Substitutions in an antibody Fv against a Brachyspira SbsA Ig-like domain-containing protein

The target is an SbsA Ig-like domain-containing protein from Brachyspira, possibly a single domain of it: MTKHINKIIILIVSVFILSCSNKVTNPGNKVTISKRKGTYEGIAIRPTFRMRIMFKLDDQANIIYLERSSGKPVITEDKKINISTDVYSIATEFSFVLESTTYTIQFNSDSEISGGKLLENNSSTGENNNYDLTKIE

The starting Fv, numbered sequentially along each chain: VH: QVQLQESGAEVMKPGASVKISCKATGYTFTNSDLEWVKQRPGHGLEWIGEIHLKKGYPYYNEKFKGKATFTADTSSNTAYMQLSSLTSEDSAVYYCARRNGSVFYWGQGTTLTVSS VL: DIELTQSPATLSVTPGDSVSLSCRASQSFRFSMHWYQQKSHESPRLLIKYYKRLASGIPSRFSGSGSGTDFTLSINSVETEDFGMYFCQQSLFFPFTFGGGTKLEIK

Backbone model:
């Protein structure tokens, strides 16, 4: 019984999200997640410290590559993470989990393809980084 | 058109200091980090470091800490590198480069000769 | 520091030959490997970005490939304007590093 209720709740949330998106799906020149495909560079800048992250987003809203200057976590060609089941979503914030780390992408604009911010929170180590994102392709 | 124009060649004596400038045109200066690179025959290209122009934070290759100091004047779109306590090992061509993503776009270079 | 080892140090070729230049990294990474050309008395010029993408204005006889630790710059049918130095660069791990270069020279 709980499994069927959880499926219904997930479906209801998906339909509600789609309904909200449909209310916004005729905004003219709003940017869909599929159009944000490309390569992004994130830099976390502190007075004496730098951390870099690179990731690639495909046109199916998958993170297909992710690499940090400190190594882990990583995504290589044999792994990908979908961040939106709706490739026409015009949301500007998306989250995903990779290993013990939660990533939140915050795009700057819903009407232009531009950079944004990336939040990185590792629940196992307590490591937190805020990256300024630049879309490099 | 994006351009980086470095200051002219310098001839200096050991122990002196020199300040090399890098003036940017054709893009929003603070939207890219600015890189500095040293080239000597037999030593190839060495990354000296970068300055994050929006926040003004320099970041140095450990090899060049104490040798190089980065500053910038955002009102004139000009970055500077000062090299201190010059020795003959500092004789090189010095490039500034803007970094877009992880890719460098280079200035024309400044030749520094340190001789007694 | 990430070491980039370029080989060969010198390639002597005749115009029209096809060549491959190697860059091997001491640590695996995928994306932020770039290739620059430097002709005598000039600054480096971007050829290949992100290991495989041809930079704007670069002839299609240039191409890049690789993954992990092994990266290759290929030139199909070398032209006389192609002679000079070629450097690989990684720009993910601090400090950023360059290969020692490959000199492409006329035979």
């Amino acid at each position: 019984m709980t499994k069927h209720i959880n499926k219904i709740i997930i479906l209801i949330v998906s339909v509600f999200i789609l309904s909200c998106s449909n209310k916004v799906t005729n905004p003219g020149n709003k940017v869909t997640i599929s159009k944000r495909k490309g390569t992004y560079e994130g830099i976390a800048i502190r007075p004496t410290f730098r951390m870099r992250i690179m990731f690639k987003l495909d046109d199916q809203a998958n993170i297909i590559y992710l690499e940090r200057s400190s190594g882990k976590p990583v995504i290589t060609e044999d792994k990908k993470i979908n961040i939106s089941t709706d490739v026409y979503s015009i949301a500007t914030e998306f989250s995903f989990v990779l290993e013990s780390t939660t990533y939140t992408i915050q795009f700057n604009s819903d009407s232009e393809i531009s950079g944004g911010k990336l939040l990185e929170n590792n629940s196992s180590t307590g490591e937190n980084n805020n990256y300024d994102l630049t879309k490099i392709e | 058109q994006v351009q980086l124009q470095e200051s002219g060649a310098e001839v200096m004596k050991p122990g002196a200091s020199v300040k090399i400038s890098c003036k940017a045109t054709g893009y929003t200066f603070t939207n890219s980090d600015l890189e500095w690179v040293k080239q000597r025959p037999g030593h190839g290209l060495e990354w000296i470091g970068e300055i994050h122009l929006k926040k003004g934070y320099p970041y140095y290759n450990e090899k060049f800490k104490g040798k190089a100091t980065f500053t910038a004047d955002t009102s004139s779109n000009t970055a500077y590198m000062q090299l201190s306590s010059l020795t003959s090992e500092d004789s090189a061509v010095y490039y500034c480069a803007r970094r877009n993503g992880s890719v460098f776009y280079w200035g024309q270079g400044t030749t520094l000769t340190v001789s007694s | 520091d990430i070491e980039l080892t370029q080989s060969p140090a010198t390639l002597s070729v005749t115009p029209g030959d096809s060549v491959s230049l190697s860059c091997r990294a001491s640590q695996s990474f995928r994306f932020s490997m770039h290739w620059y050309q430097q002709k005598s008395h000039e600054s480096p010029r971007l050829l290949i970005k992100y290991y495989k993408r041809l930079a704007s204005g670069i002839p299609s006889r240039f191409s890049g490939s690789g993954s992990g630790t092994d990266f290759t710059l290929s030139i199909n049918s070398v032209e006389t304007e192609d002679f000079g130095m070629y450097f690989c660069q990684q720009s993910l791990f601090f400090p950023f590093t360059f290969g020692g270069g490959t000199k492409l020279e006329i035979k």

All structures and binding outcomes here are computational estimates, and none has been measured.

Trial 1 is heavy-chain H52G/K55W. Predicted binding is much weaker than for the starting design. In CDR-H2, H52 rests against target I45, while K55 only grazes target I45 and D132. The variant cannot be placed reliably on the target, so its contacts are unknown. Glycine removes the ring that covers I45 and tryptophan adds bulk beside it, and either could be responsible. The starting sequence remains the working design.

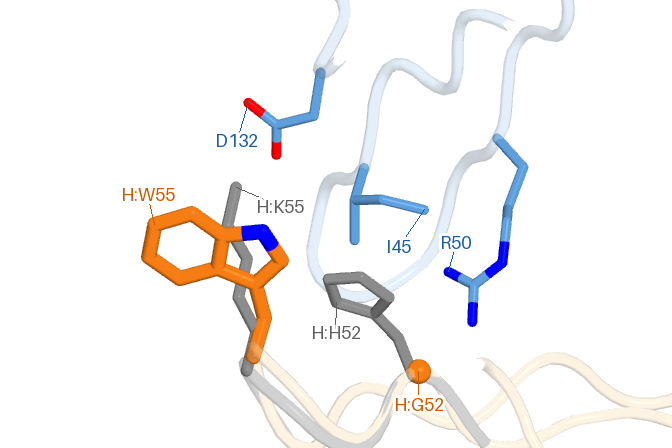
Heavy-chain H52G/K55W is laid onto the earlier pose near target I45, R50 and D132, with old side chains in gray, new ones in orange and target residues in blue. In every panel, a dashed line is a polar contact in that particular model; the discussion ignores those that don't recur across predictions.

Trial 2, heavy-chain E50T, is strongly disfavored by the calculation. E50 in CDR-H2 forms a salt bridge with target R50, and the threonine variant has no dependable modelled pose. Threonine is shorter and uncharged, so the likely cost is leaving that arginine without its acidic partner. E50 stays.

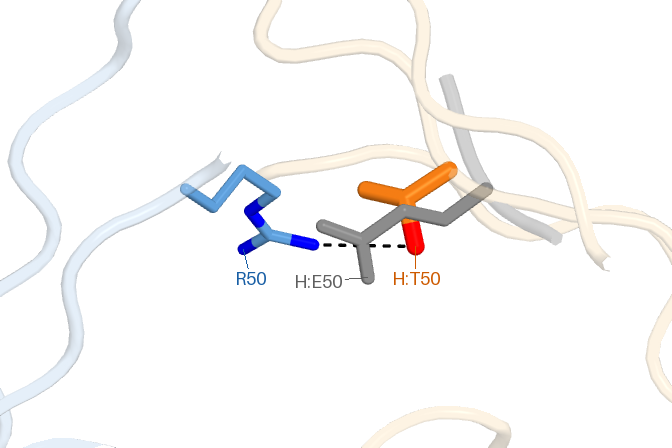
Heavy-chain E50T is shown with target R50.

Trial 3 combines heavy-chain P58K with light-chain R30K, and predicted binding is reduced. P58 in CDR-H2 lies at the fringe of target P47 and R50. R30 in CDR-L1 leans on target Y65 and makes a backbone hydrogen bond with target E67. The variant's placement is uncertain. Replacing the proline may loosen the loop and bring a positive charge near target R50, while lysine lacks the flat guanidinium group that suits arginine to an aromatic neighbor. The effects cannot be separated, and neither substitution is kept.

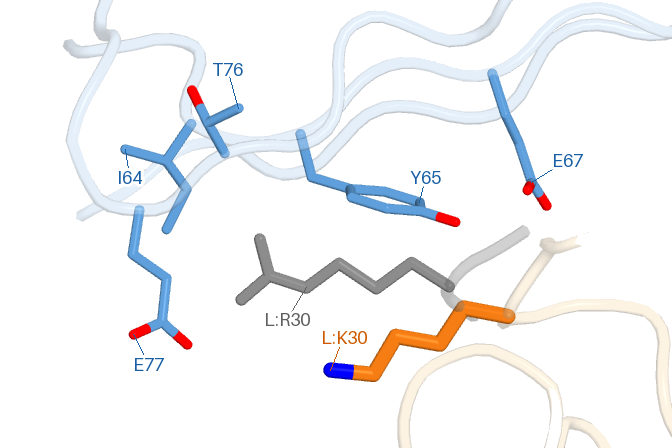
Light-chain R30K is shown among target Y65, E67 and E77.

Trial 4 is heavy-chain S102A. Predicted binding is greatly improved. S102 in CDR-H3 makes only glancing contact with target E41, R52 and M54, and alanine still just brushes E41 and R52. The larger changes lie elsewhere. Heavy-chain Y59 now meets target F49, and light-chain Y50 lies against target E41 and hydrogen-bonds to it. Salt bridges are lost between heavy-chain R99 and target E41, and between light-chain R53 and target E137. Removing the hydroxyl may let the interface settle differently, though the local contacts do not explain so large a gain. S102A enters the working design.

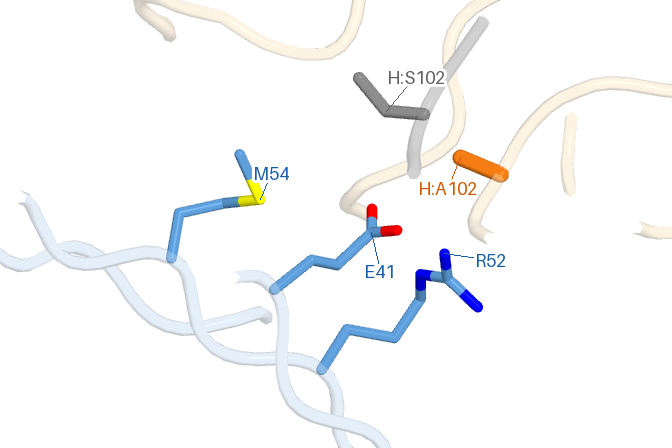
Heavy-chain S102A is shown near target E41, R52 and M54.

Trial 5, heavy-chain H52Y, makes predicted binding much weaker than in the working design. Histidine sits against target I45, whereas the tyrosine variant yields no trustworthy arrangement. This site may need a compact ring, with tyrosine too long and the glycine of trial 1 possibly too small. H52 is retained.

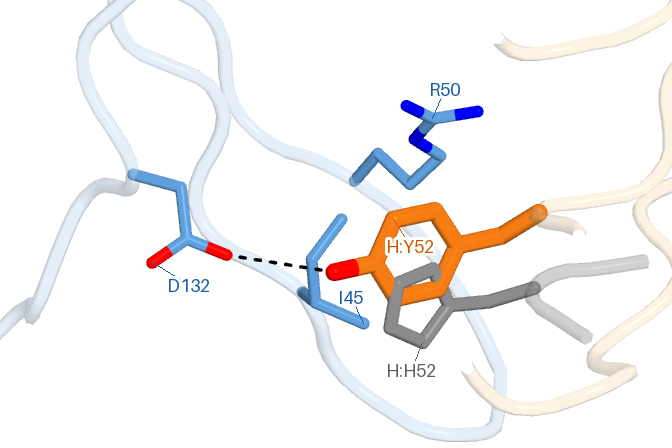
Heavy-chain H52Y is shown near target I45, R50 and D132.

Trial 6 is light-chain S32H/R53K, which the calculation strongly disfavors. S32 in CDR-L1 lightly touches target E41 and M54, and R53 in CDR-L2 hydrogen-bonds to the backbone of target I136. The variant's contacts cannot be determined. Histidine may crowd a space that fits serine, or lysine may fail to reproduce the arginine's hydrogen bond. Both substitutions are dropped.

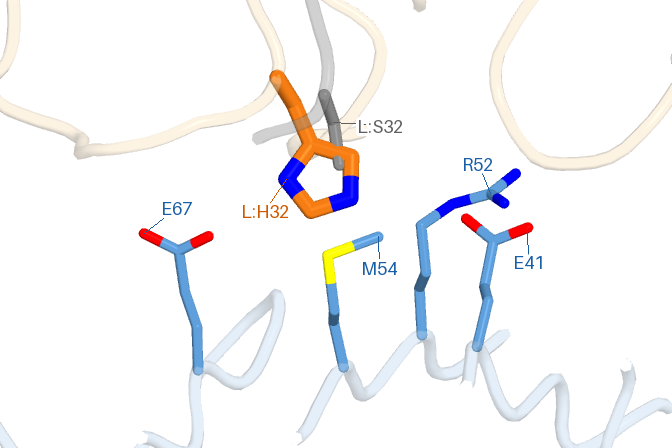
Light-chain S32H is shown with target E41, R52, M54 and E67.

In trial 7, light-chain F93I, predicted binding is sharply reduced. Both side chains contact target S69 from CDR-L3, but other interactions disappear. Heavy-chain Y59 leaves target F49, heavy-chain G101 loses its backbone hydrogen bond with target R52, and light-chain Y50 loses its hydrogen bond to target E41. A branched side chain in place of a flat ring may shift how the whole Fv sits, even with the local contact preserved. The working design keeps F93.

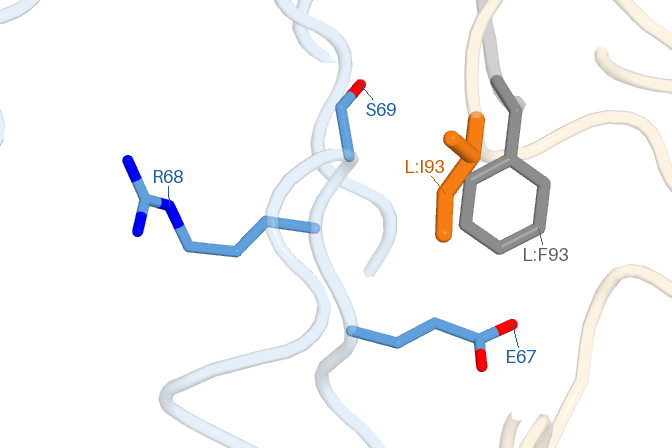
Light-chain F93I is shown beside target E67, R68 and S69.

Trial 8 tests heavy-chain K55S, and predicted binding is much weaker. K55 makes only marginal contact with target I45, yet the serine variant finds no well-defined position on the target. That contact does not explain the loss. The lysine's charge or its influence on CDR-H2 may matter, which would also fit trial 1. K55 stays.

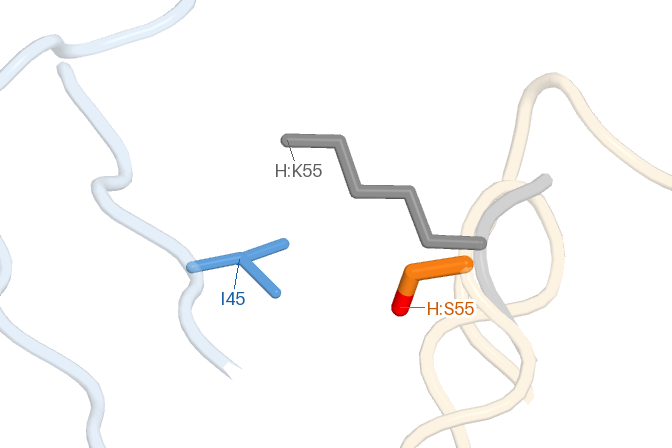
Heavy-chain K55S is laid onto the earlier pose beside target I45.

Trial 9 pairs heavy-chain D33N/Y57H and is heavily disfavored by the calculation. D33 in CDR-H1 just reaches target I45. Y57 in CDR-H2 spreads across target I45, R46 and P47 and makes a backbone hydrogen bond with target R50. No reliable complex emerges for the variant. The smaller histidine would probably cover less of this patch, but asparagine also removes a negative charge, so the cause is unresolved. Neither is carried forward.

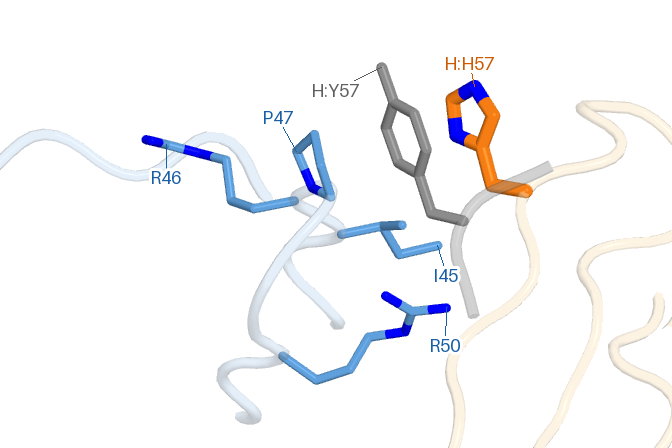
Heavy-chain Y57H is shown with target I45, R46, P47 and R50.

Trial 10 is light-chain L92F, and predicted binding is improved. L92 in CDR-L3 contacts target R52, E67, R68 and S69, with a backbone hydrogen bond to S69. Phenylalanine gives up that bond but keeps the contacts and extends to target I53 and M54. Its broader nonpolar face plausibly fits this strand surface better.

Nearby, light-chain S32 gains a hydrogen bond to target E41, and light-chain F31 trades target Y65 for I136 and E137. Light-chain Y50 no longer presses against target E41, and light-chain F96 loses contact with target R52. L92F joins the working design.

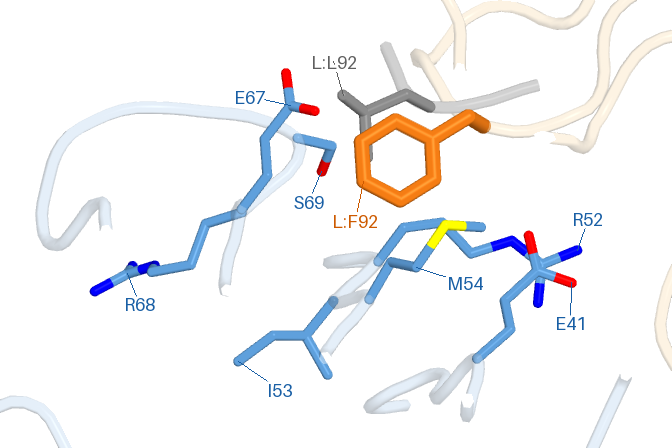
Light-chain L92F is shown among target R52, I53, M54, E67, R68 and S69.

Trial 11 combines heavy-chain G101D with light-chain S91T. Predicted binding is stronger. G101 in CDR-H3 makes a backbone hydrogen bond with target R52, whereas aspartate instead lies against target T134 and hydrogen-bonds to it. In CDR-L3, T91 preserves the backbone hydrogen bond that S91 makes with target R52. Light-chain R30 gains contact with target M54 and E67, while light-chain F92 loses E67. The carboxylate is a suitable partner for a threonine hydroxyl, but the added methyl at light-chain 91 may also contribute, so neither substitution can take the credit alone. Both enter the working design.

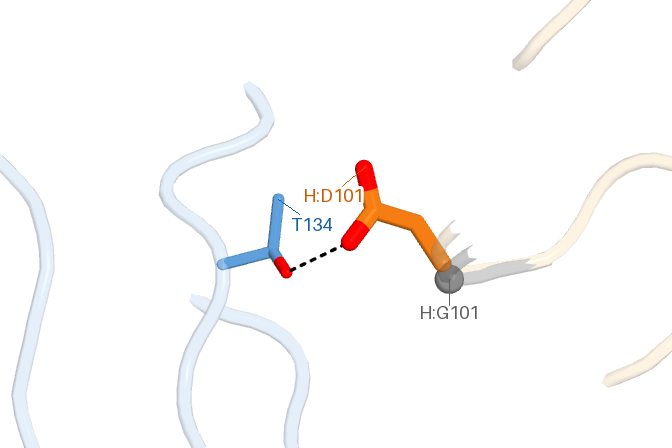
Heavy-chain G101D is shown with target T134.

With light-chain S32P in trial 12, predicted binding is greatly reduced. Serine hydrogen-bonds to target E41, while proline cannot donate a hydrogen bond and rests on target M54 instead. Light-chain R30 loses its contacts with target M54 and E67, including the salt bridge to E67, although light-chain F92 regains E67. Proline probably both removes a polar link and distorts CDR-L1. A need for a small hydrogen-bond donor here would also fit trial 6. S32 is retained.

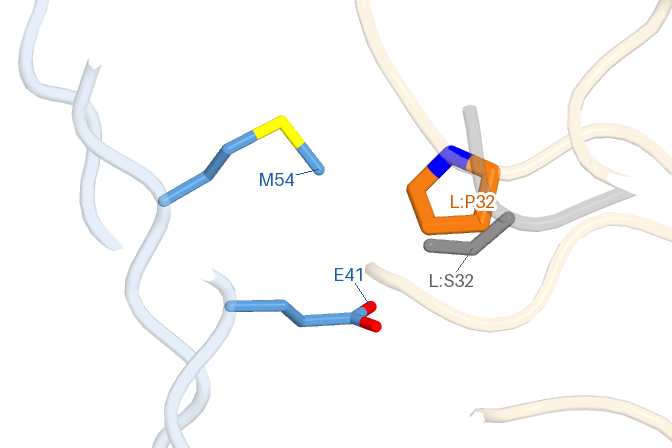
Light-chain S32P is shown near target E41 and M54.

Trial 13, light-chain F93Y, leaves predicted binding essentially unchanged. Tyrosine lies against target S69 as phenylalanine does, and its hydroxyl adds no evident interaction. Together with F93I, this suggests that the aromatic ring is what matters at this position. The working design stays with F93.

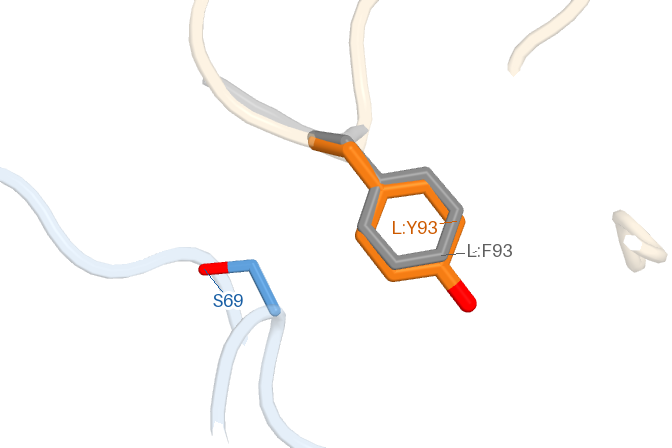
Light-chain F93Y is shown beside target S69.

Trial 14 joins heavy-chain K55I and light-chain F92Y, and the calculation strongly disfavors it. K55 skims target I45, while F92 sits against target R52, I53, R68 and S69. The variant's pose is too uncertain to interpret. A hydroxyl may be hard to accommodate at light-chain 92, but K55S alone was already very costly, so losing the lysine could be enough. Neither substitution is adopted.

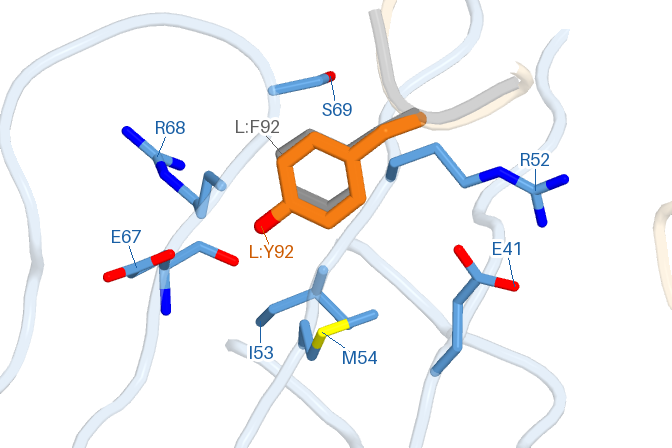
Light-chain F92Y is laid onto the earlier pose among target R52, I53, R68 and S69.

The best design overall is that of trial 11, carrying heavy-chain G101D/S102A and light-chain S91T/L92F. Its modelled interface is confident, and its predicted binding is much stronger than that of the starting design.

Its sequence is: VH: QVQLQESGAEVMKPGASVKISCKATGYTFTNSDLEWVKQRPGHGLEWIGEIHLKKGYPYYNEKFKGKATFTADTSSNTAYMQLSSLTSEDSAVYYCARRNDAVFYWGQGTTLTVSS VL: DIELTQSPATLSVTPGDSVSLSCRASQSFRFSMHWYQQKSHESPRLLIKYYKRLASGIPSRFSGSGSGTDFTLSINSVETEDFGMYFCQQTFFFPFTFGGGTKLEIK

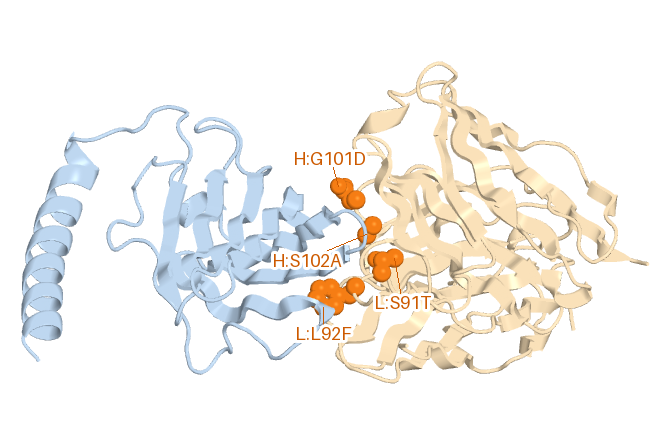
The final complex is shown with the target in pale blue, the Fv in pale orange and the side chains that differ from the start as orange spheres.

Against this target, the predictions favor aromatic cover of an exposed strand surface and an adjoining loop, supported by polar links. Around target I45 to R50, they favor an acidic heavy-chain E50 opposite the arginine, a compact H52 ring on the isoleucine, and K55 despite its slight contact. Heavy-chain Y57 and Y59 cover this stretch in the model, though neither was varied alone. In CDR-H3, the calculation prefers alanine to serine at heavy-chain 102. It also favors heavy-chain D101, facing target T134, together with light-chain T91, bonded to target R52.

Across target R52, I53, R68 and S69, the predictions favor phenylalanine over leucine at light-chain 92, with phenylalanine or tyrosine beside it at 93. The target's acidic residues are met by donors and positive charges in the model: light-chain S32 and Y50 at target E41, light-chain R30 at target E67 and E77, and light-chain K52 at target E137. The predictions argue against threonine at heavy-chain 50, tyrosine at heavy-chain 52, giving up heavy-chain K55, proline at light-chain 32 and isoleucine at light-chain 93.